# Substitutions in a minibinder against SpcU

The target is SpcU from Paludibacterium yongneupense.

Target sequence: MSAAAGPRGEFRLQSPDGRSLALLPGAQQGDWVLLMRLGPCPSTPGQGVVLLLLQANSPFSDLAPVRLTADGAGELALWVGVRDGPGSAAALDDGCRKLSIAHAYFARVLNATAAAKAAESARSRHRRLGWS

Starting binder: FFDELTEEEKEAVFKVLREVYPDARKLYTVEDEKERKRIFEKVAKKLKKVFDKIGKIKLVPVEKGSNFPPGN

The two are predicted to dock like this:
Amino acid sequence: MSAAAGPRGEFRLQSPDGRSLALLPGAQQGDWVLLMRLGPCPSTPGQGVVLLLLQANSPFSDLAPVRLTADGAGELALWVGVRDGPGSAAALDDGCRKLSIAHAYFARVLNATAAAKAAESARSRHRRLGWS
Amino acid sequence: FFDELTEEEKEAVFKVLREVYPDARKLYTVEDEKERKRIFEKVAKKLKKVFDKIGKIKLVPVEKGSNFPPGN
Repeated sequence: MSAAAGPRGEFRLQSPDGRSLALLPGAQQGDWVLLMRLGPCPSTPGQGVVLLLLQANSPFSDLAPVRLTADGAGELALWVGVRDGPGSAAALDDGCRKLSIAHAYFARVLNATAAAKAAESARSRHRRLGWS
Repeated sequence: FFDELTEEEKEAVFKVLREVYPDARKLYTVEDEKERKRIFEKVAKKLKKVFDKIGKIKLVPVEKGSNFPPGN
């Protein structure tokens, strides 16, 4: 948790159906970032999950231009840039659509990892109790 | 998310984003907490005015501080 708690340029947008996006200024003049949070990074991801997370930022990914990142607290997030200029309205729609698709996909991947870990722990408890 | 906005509404969003970008960017570098809060509220007010007029997307309070600086 940051010691200098307070707003850091993040603004939150909410749709009528309750979906939320974070909006932050980007690095270049006039650029903005749309961001959706995924939650904490798994502490012990399997090798396949590590590769998938690294591949998410490939320029050849079907999710381009969506990027995966983590904040200073280790919270995973997906983001897409928003640039003013020709085609910006269409790019905004496309970016938000891909962001939502990527978010649903990675949320599912991370949930499956948590479920597998929970199942492993349950099997270990079962073995410890002498059932197998 | 934004696909329900008309072209005119999207233009209004881009206009206000362009207008507030310089102040919004300062939020990453200004160290004085009072000044940072003043700038945040100034930007938020301008954004909220536009989004409230459109009425399809709301600017909502941030419950936690953010640790997401944008890229380099």

None of these binders has been made or tested, and all structures and binding effects are predictions.

1. The binder's strand residues Val60 and Val62 touch target Arg12, and Val60 also touches Gln14. Would V60I+V62I hurt binding? No, likely no real effect, so the starting design remains the parent, the best so far. Ile60 keeps its backbone hydrogen bond to Arg12, while Ile62 contacts target Glu10. Both amino acids suit strands, which may explain the tolerance.

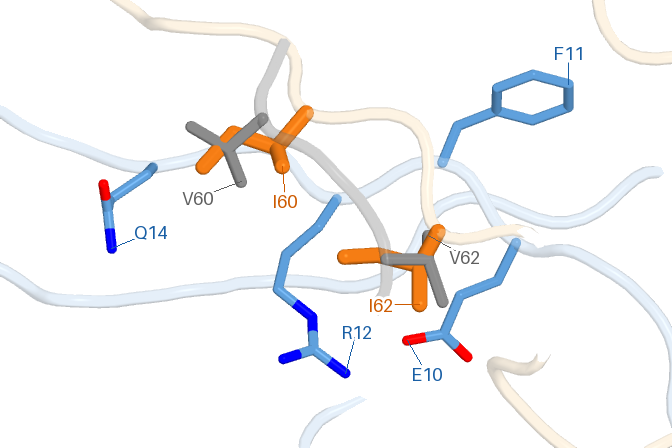
V60I+V62I near target Glu10, Phe11, Arg12 and Gln14, with old side chains gray, new ones orange and target residues blue. These views use one predicted model apiece and draw its polar contacts as dashes; the text follows the consensus of the predictions, so the two can differ.

2. Loop residues Asp3 and Lys56 only graze the target, at Asp93 and Gln14 to Pro16 respectively. Is D3T+K56R better, worse or the same as the parent? The same, by prediction. Thr3 rests against Asp93 and Arg56 stays peripheral, so neither seems to matter much.

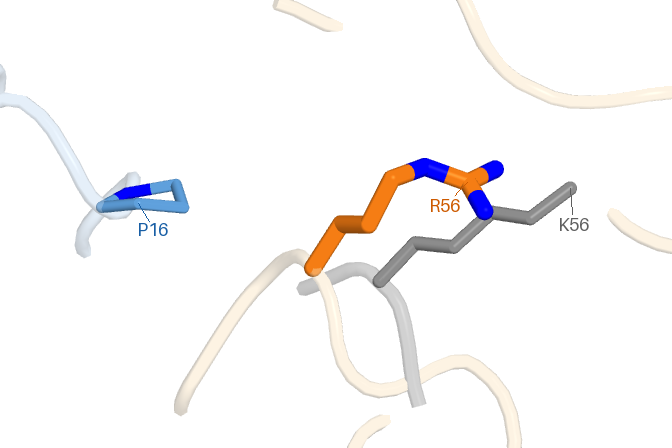
K56R near target Pro16.

3. Arg18, in the binder's first helix, forms a salt bridge with target Asp84, while Lys56 skims the surface. Does R18N+K56H weaken binding? No, predicted binding is about unchanged. Asn18 hydrogen-bonds to Asp84, perhaps replacing the bridge adequately, and His56 stays marginal.

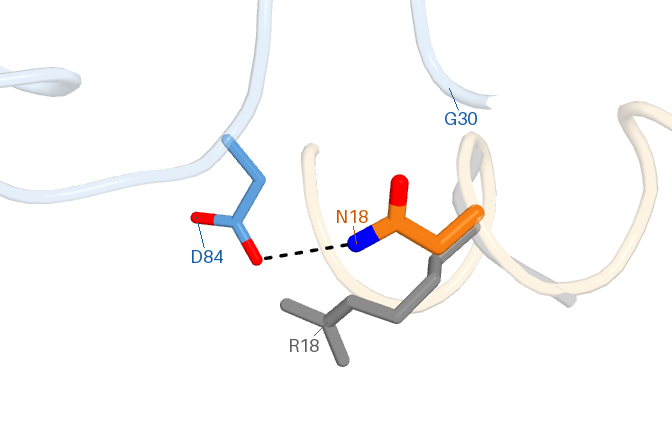
R18N near target Gly30 and Asp84.

4. Leu27, in the first helix, lies against target Gly9 and Phe11, and Val60 against Arg12 and Gln14. Would L27A+V60I hurt? No, it should help, and this mutant becomes the parent. Ala27 makes no lasting contact and Ile60 keeps its backbone bond, while binder Tyr21, Tyr28 and Arg36 gain contacts with target Asp31, Leu24 and Arg8 respectively. The smaller alanine may let its neighbors settle, though neither substitution is tried alone.

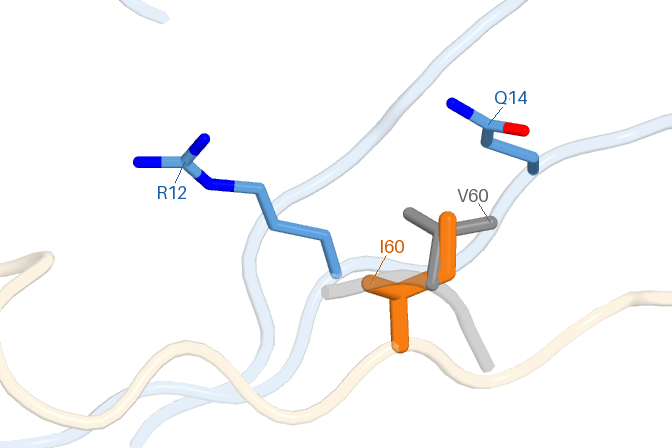
V60I near target Arg12 and Gln14.

5. The binder's N-terminal Phe1 touches target Leu13, Gln14, Ser15, Arg19, Leu21 and Cys96; Val62 pairs with Glu10's backbone and touches Arg12. Is F1M+V62I better, worse or the same? Better, by prediction, and both substitutions carry forward. Met1 trades Arg19 and Cys96 for Ser20, Ile62 retains valine's contacts, and binder Ser66 gains Glu10. Flexible methionine may fit more comfortably, but its share of the gain is unknown.

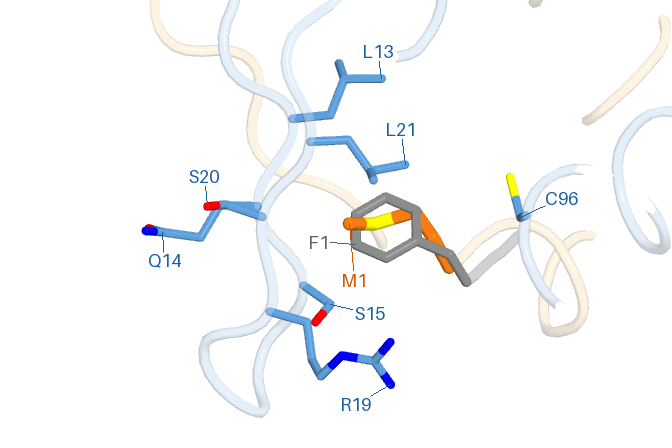
F1M near target Leu13, Gln14, Ser15, Ser20 and Leu21.

6. Leu47, in the second helix, and the strand's Leu59 both touch target Phe11, with Leu59 also reaching Leu13. Does L47Y+L59M weaken binding? Yes, it is predicted to be weaker, so the parent stays. Those contacts persist, but binder Phe2 loses target Leu34 and Phe14 loses Val82. A bulky, more polar tyrosine may disturb the hydrophobic packing.

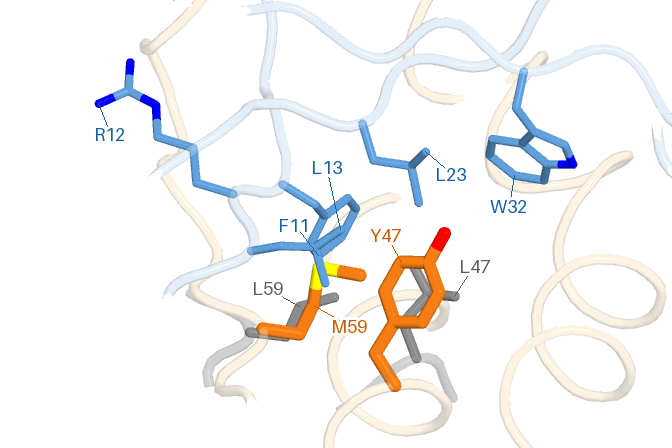
L47Y+L59M near target Phe11, Leu13 and Trp32.

7. Arg25, in the first helix, touches target Ala27, and Phe68, in the binder's tail, covers target Leu35, Thr69, Ala70 and Asp71. Would R25S+F68Q hurt? Yes, it is predicted to hurt. Ser25 merely brushes target Pro25, Gln68 has no stable partner, and binder Glu63 and Gly65 lose backbone bonds to the target. The aromatic ring may anchor the tail.

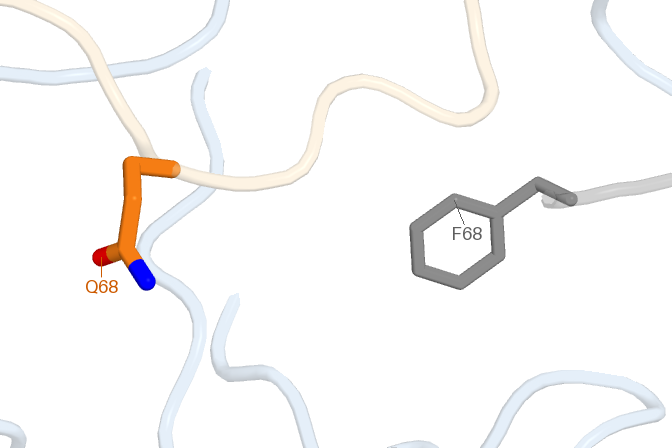
F68Q with the old binder overlaid on the new pose, and no target residue close enough to draw.

8. Phe14, in the first helix, sits against target Val82, Asp84, Ser88 and Leu92, and the tail's Lys64 against Pro7. Is F14Y+K64E better, worse or the same? Worse, as modelled. Glu64 still touches Pro7, but Tyr14 keeps only Ser88. Its hydroxyl may suit this largely nonpolar site poorly, although the charge reversal could contribute.

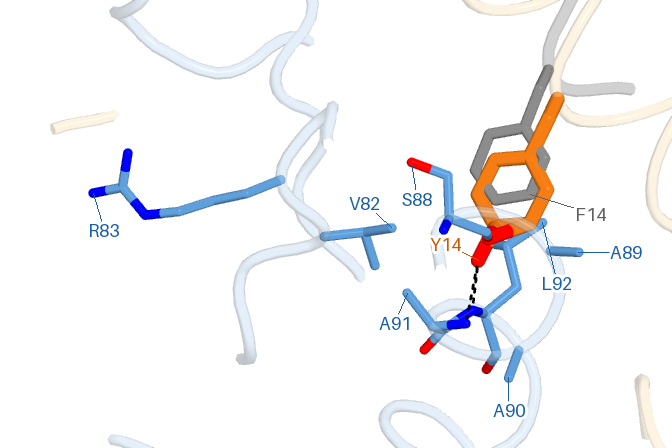
F14Y near target Val82, Ser88 and Leu92.

9. Binder Arg18 pairs with target Asp84, and Leu47 touches Phe11. Does R18Q+L47M weaken binding? No, little change is expected. Gln18 touches Asp84 and hydrogen-bonds to target Gly30's backbone, while Met47 keeps Phe11 and adds Trp32. The salt bridge again looks replaceable.

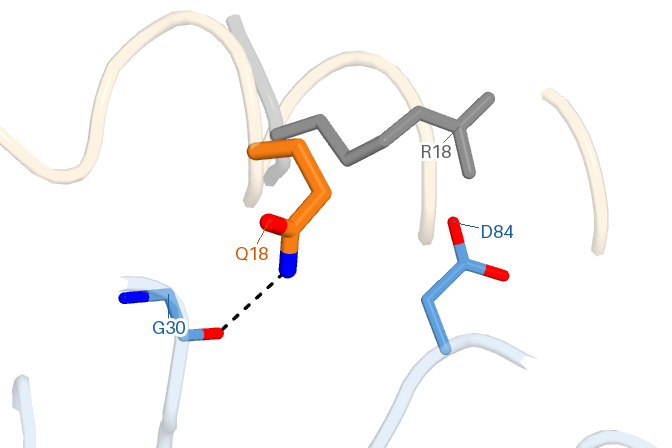
R18Q near target Gly30 and Asp84.

10. Leu17, in the first helix, contacts target Trp32 through packing and a backbone hydrogen bond, while Leu59 touches Phe11 and Leu13. Would L17M+L59I hurt? No, likely no real effect. These contacts survive and Met17 adds target Val82. Similarly sized nonpolar side chains apparently serve equally well.

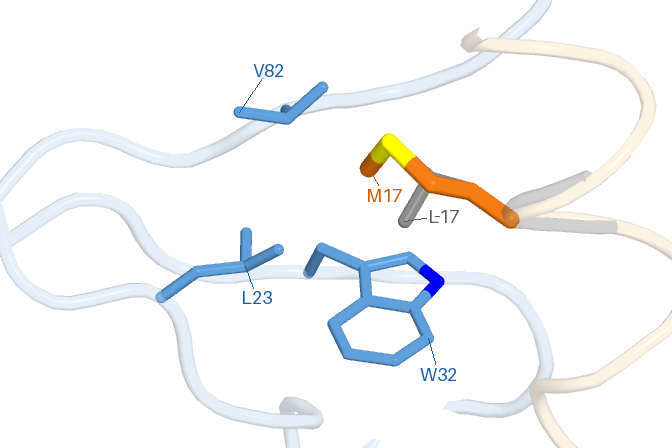
L17M near target Leu23, Trp32 and Val82.

11. Binder Asp3 grazes target Asp93, while Lys10, in the first helix, forms a salt bridge with it and touches Ala89. Is D3H+K10L better, worse or the same? Worse, by prediction. Leu10 keeps only Ala89, and the binder shifts position. His3 hydrogen-bonds to Asp93, but that may not replace the charge pairing.

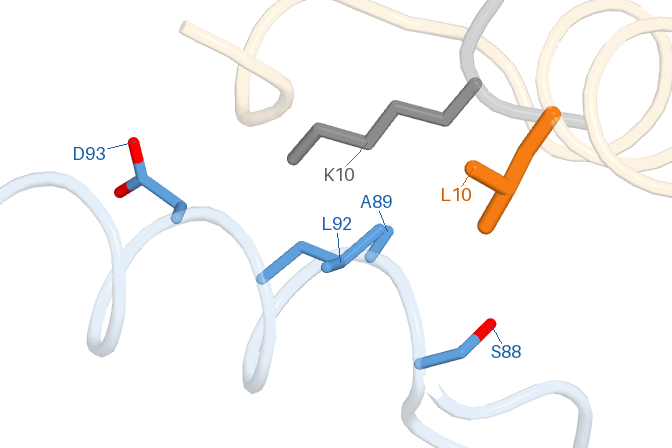
K10L near target Ala89 and Asp93.

12. Binder Glu7 brushes target Ala89, and Lys56 brushes Ser15 and Pro16. Does E7Q+K56P weaken binding? No, modelled binding is about the same. Gln7 makes no lasting contact and Pro56 leans on Pro16. Both positions seem too peripheral to matter much.

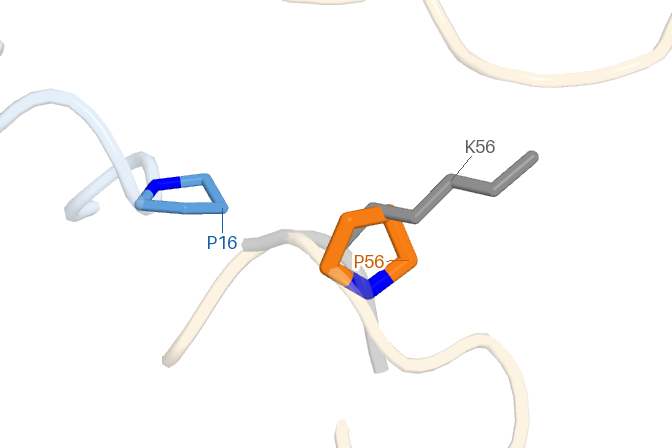
K56P near target Pro16.

13. Binder Phe2 touches target Leu13, Leu34, Leu92 and Cys96, while Ile62 pairs with Glu10 and touches Arg12. Would F2M+I62L hurt? No, probably no real effect. Met2 keeps only Leu92 and Cys96, and Leu62 preserves the backbone pairing. Position 2 seems not to need a ring.

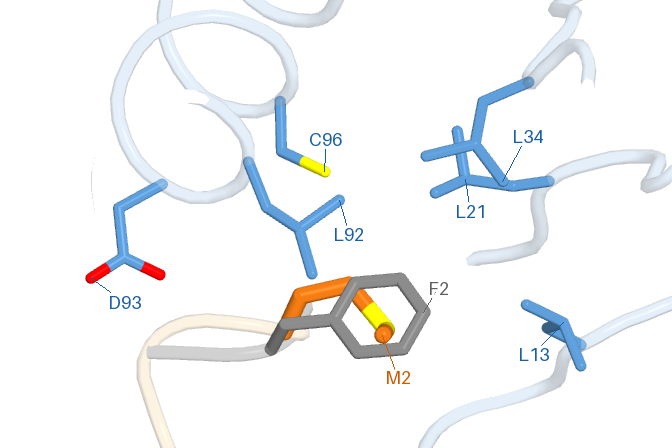
F2M near target Leu13, Leu34, Leu92 and Cys96.

14. In the binder's strand, Pro61 rests on target Phe11, and Ile62 contacts Glu10 and Arg12. Is P61D+I62L better, worse or the same? Worse, as computed. Asp61 disengages, Leu62 moves to Phe11, and binder positions 62, 63 and 65 lose backbone bonds to the target. Since I62L was tolerated alongside F2M, the likelier cause is a charge replacing rigid, nonpolar proline.

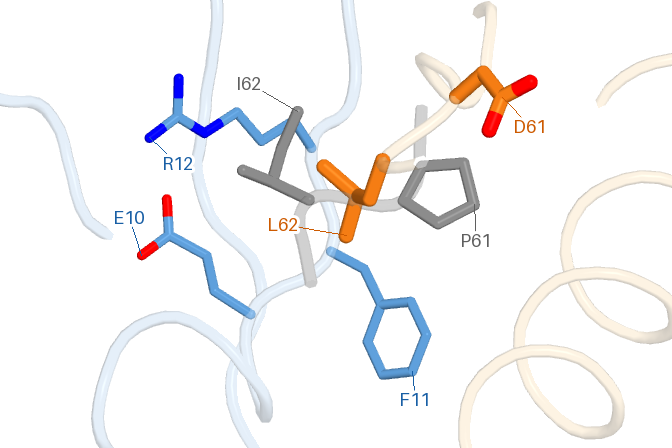
P61D+I62L near target Glu10, Phe11 and Arg12.

15. Binder Lys10 pairs with target Asp93, while Arg36, in the second helix, touches the like-charged target Arg8. Does K10M+R36L weaken binding? Yes, weaker binding is predicted. Leu36 keeps its contact without the repulsion, but Met10 loses the bridge, and binder Asp3 now lies near Asp93. Together with K10L, this suggests the positive charge matters.

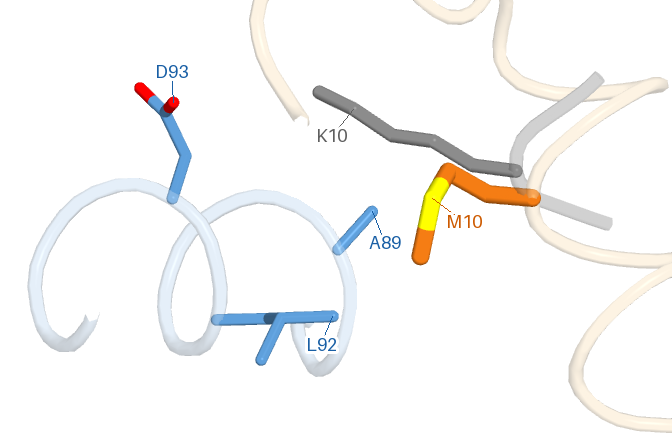
K10M near target Ala89, Leu92 and Asp93.

16. Ala44, in the second helix, touches target Phe11, and the loop residue Ile57 touches Leu13. Would A44R+I57D hurt? Yes, it is predicted to hurt badly. Arg44 scarcely reaches Phe11, and Asp57 leaves Leu13 to graze Gln14 through Pro16. Charges are costly to bury, which probably makes them unsuitable against this hydrophobic patch.

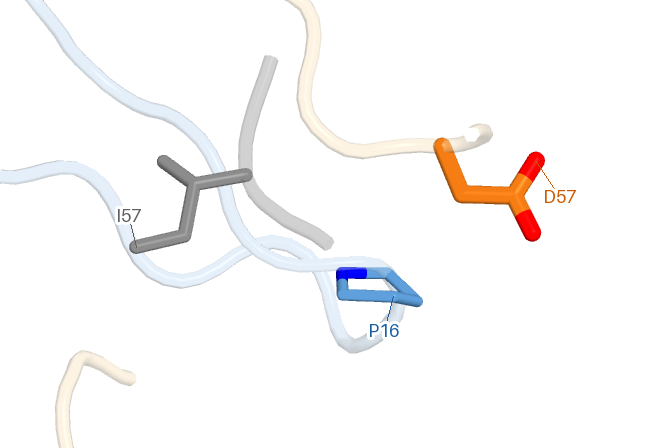
I57D near target Pro16, with the old binder overlaid on the new pose.

17. Binder Arg25 touches target Ala27, and Phe40, in the second helix, spans target Gly9, Glu10 and Phe11. Is R25I+F40L better, worse or the same? Worse, by prediction. Ile25 moves to target Pro25, Leu40 keeps only Gly9, and binder Arg36 leaves Arg8. Leucine may cover too little surface, though both mutants replacing Arg25 fare worse.

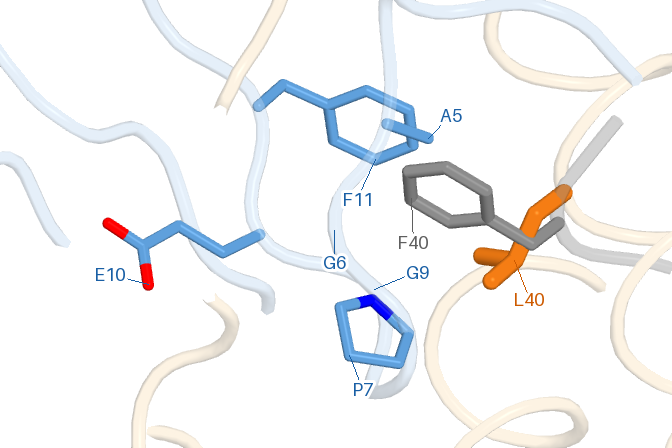
F40L near target Gly9, Glu10 and Phe11.

18. Binder Ile60 touches target Arg12 and Gln14, and Glu63 pairs with Gly9's backbone. Does I60V+E63F weaken binding? No, predicted binding holds about steady. Val60 loses its packing, but both positions keep their backbone bonds, which seem to count for more. This also hints that L27A drove the gain in mutant 4.

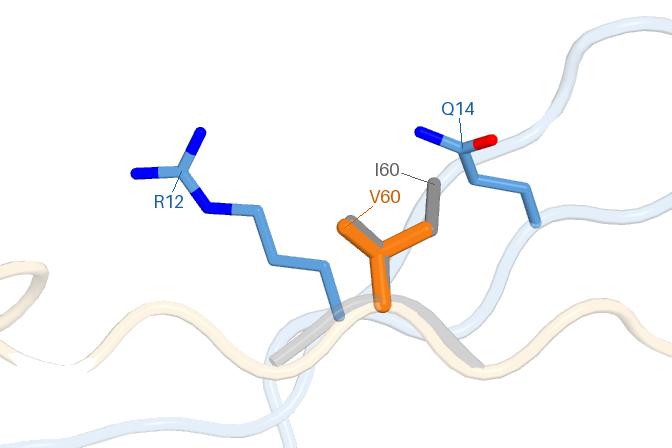
I60V near target Arg12 and Gln14.

19. Binder Ile62 and Glu63 pair with the backbones of target Glu10 and Gly9, and Ile62 also touches Arg12. Would I62V+E63D hurt? Yes, it is predicted to hurt. Both bonds disappear and the binder shifts, with Val62 pairing to target Ala3 and Asp63 grazing Ser2. Valine supported the Glu10 pairing in an earlier parent, so aspartate, which favors extended backbones less, is the likelier cause.

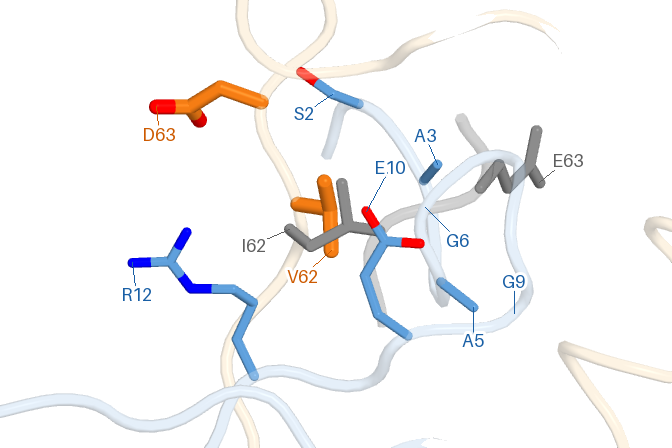
I62V+E63D near target Ser2, Ala3, Gly9, Glu10 and Arg12.

The best design is mutant 5, carrying F1M+L27A+V60I+V62I. It has a confidently modelled interface and is predicted to bind far better than the starting design.

Final binder: MFDELTEEEKEAVFKVLREVYPDARKAYTVEDEKERKRIFEKVAKKLKKVFDKIGKIKLIPIEKGSNFPPGN

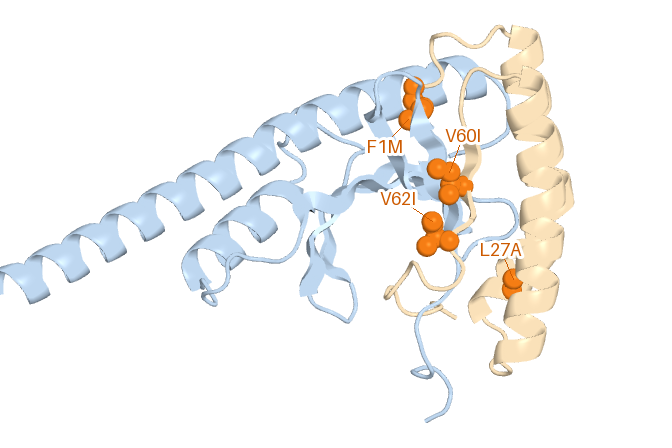
The final complex, with the target pale blue, the binder pale orange and side chains that differ from the start as orange spheres.

Because substitutions come in pairs, lessons about single positions remain inferences. The predictions favor a nonpolar cover for target Phe11 and Leu13, built from binder Phe40, Val43, Ala44, Leu47, Phe51, Ile57, Leu59 and Pro61, with a small residue nearby at 27. They also favor backbone pairing from binder positions 58 to 66 along target Gln14 to Arg8, with Phe68 holding the tail against Leu35.

In the first helix, binder Leu17, Val20, Tyr21 and Ala24 surround target Trp32, Phe14 fits against Val82 and Leu92, and Lys10 supplies a positive charge for Asp93. Arg25 is best retained. Methionine suits position 1, and either phenylalanine or methionine suits position 2. Positions 7 and 56 tolerate change, and 18 accepts neutral polar side chains.

The modelled losses argue against charges at 44, 57 or 61, tyrosine at 14 or 47, aspartate at 63, and removing Lys10's charge or the rings at 40 and 68.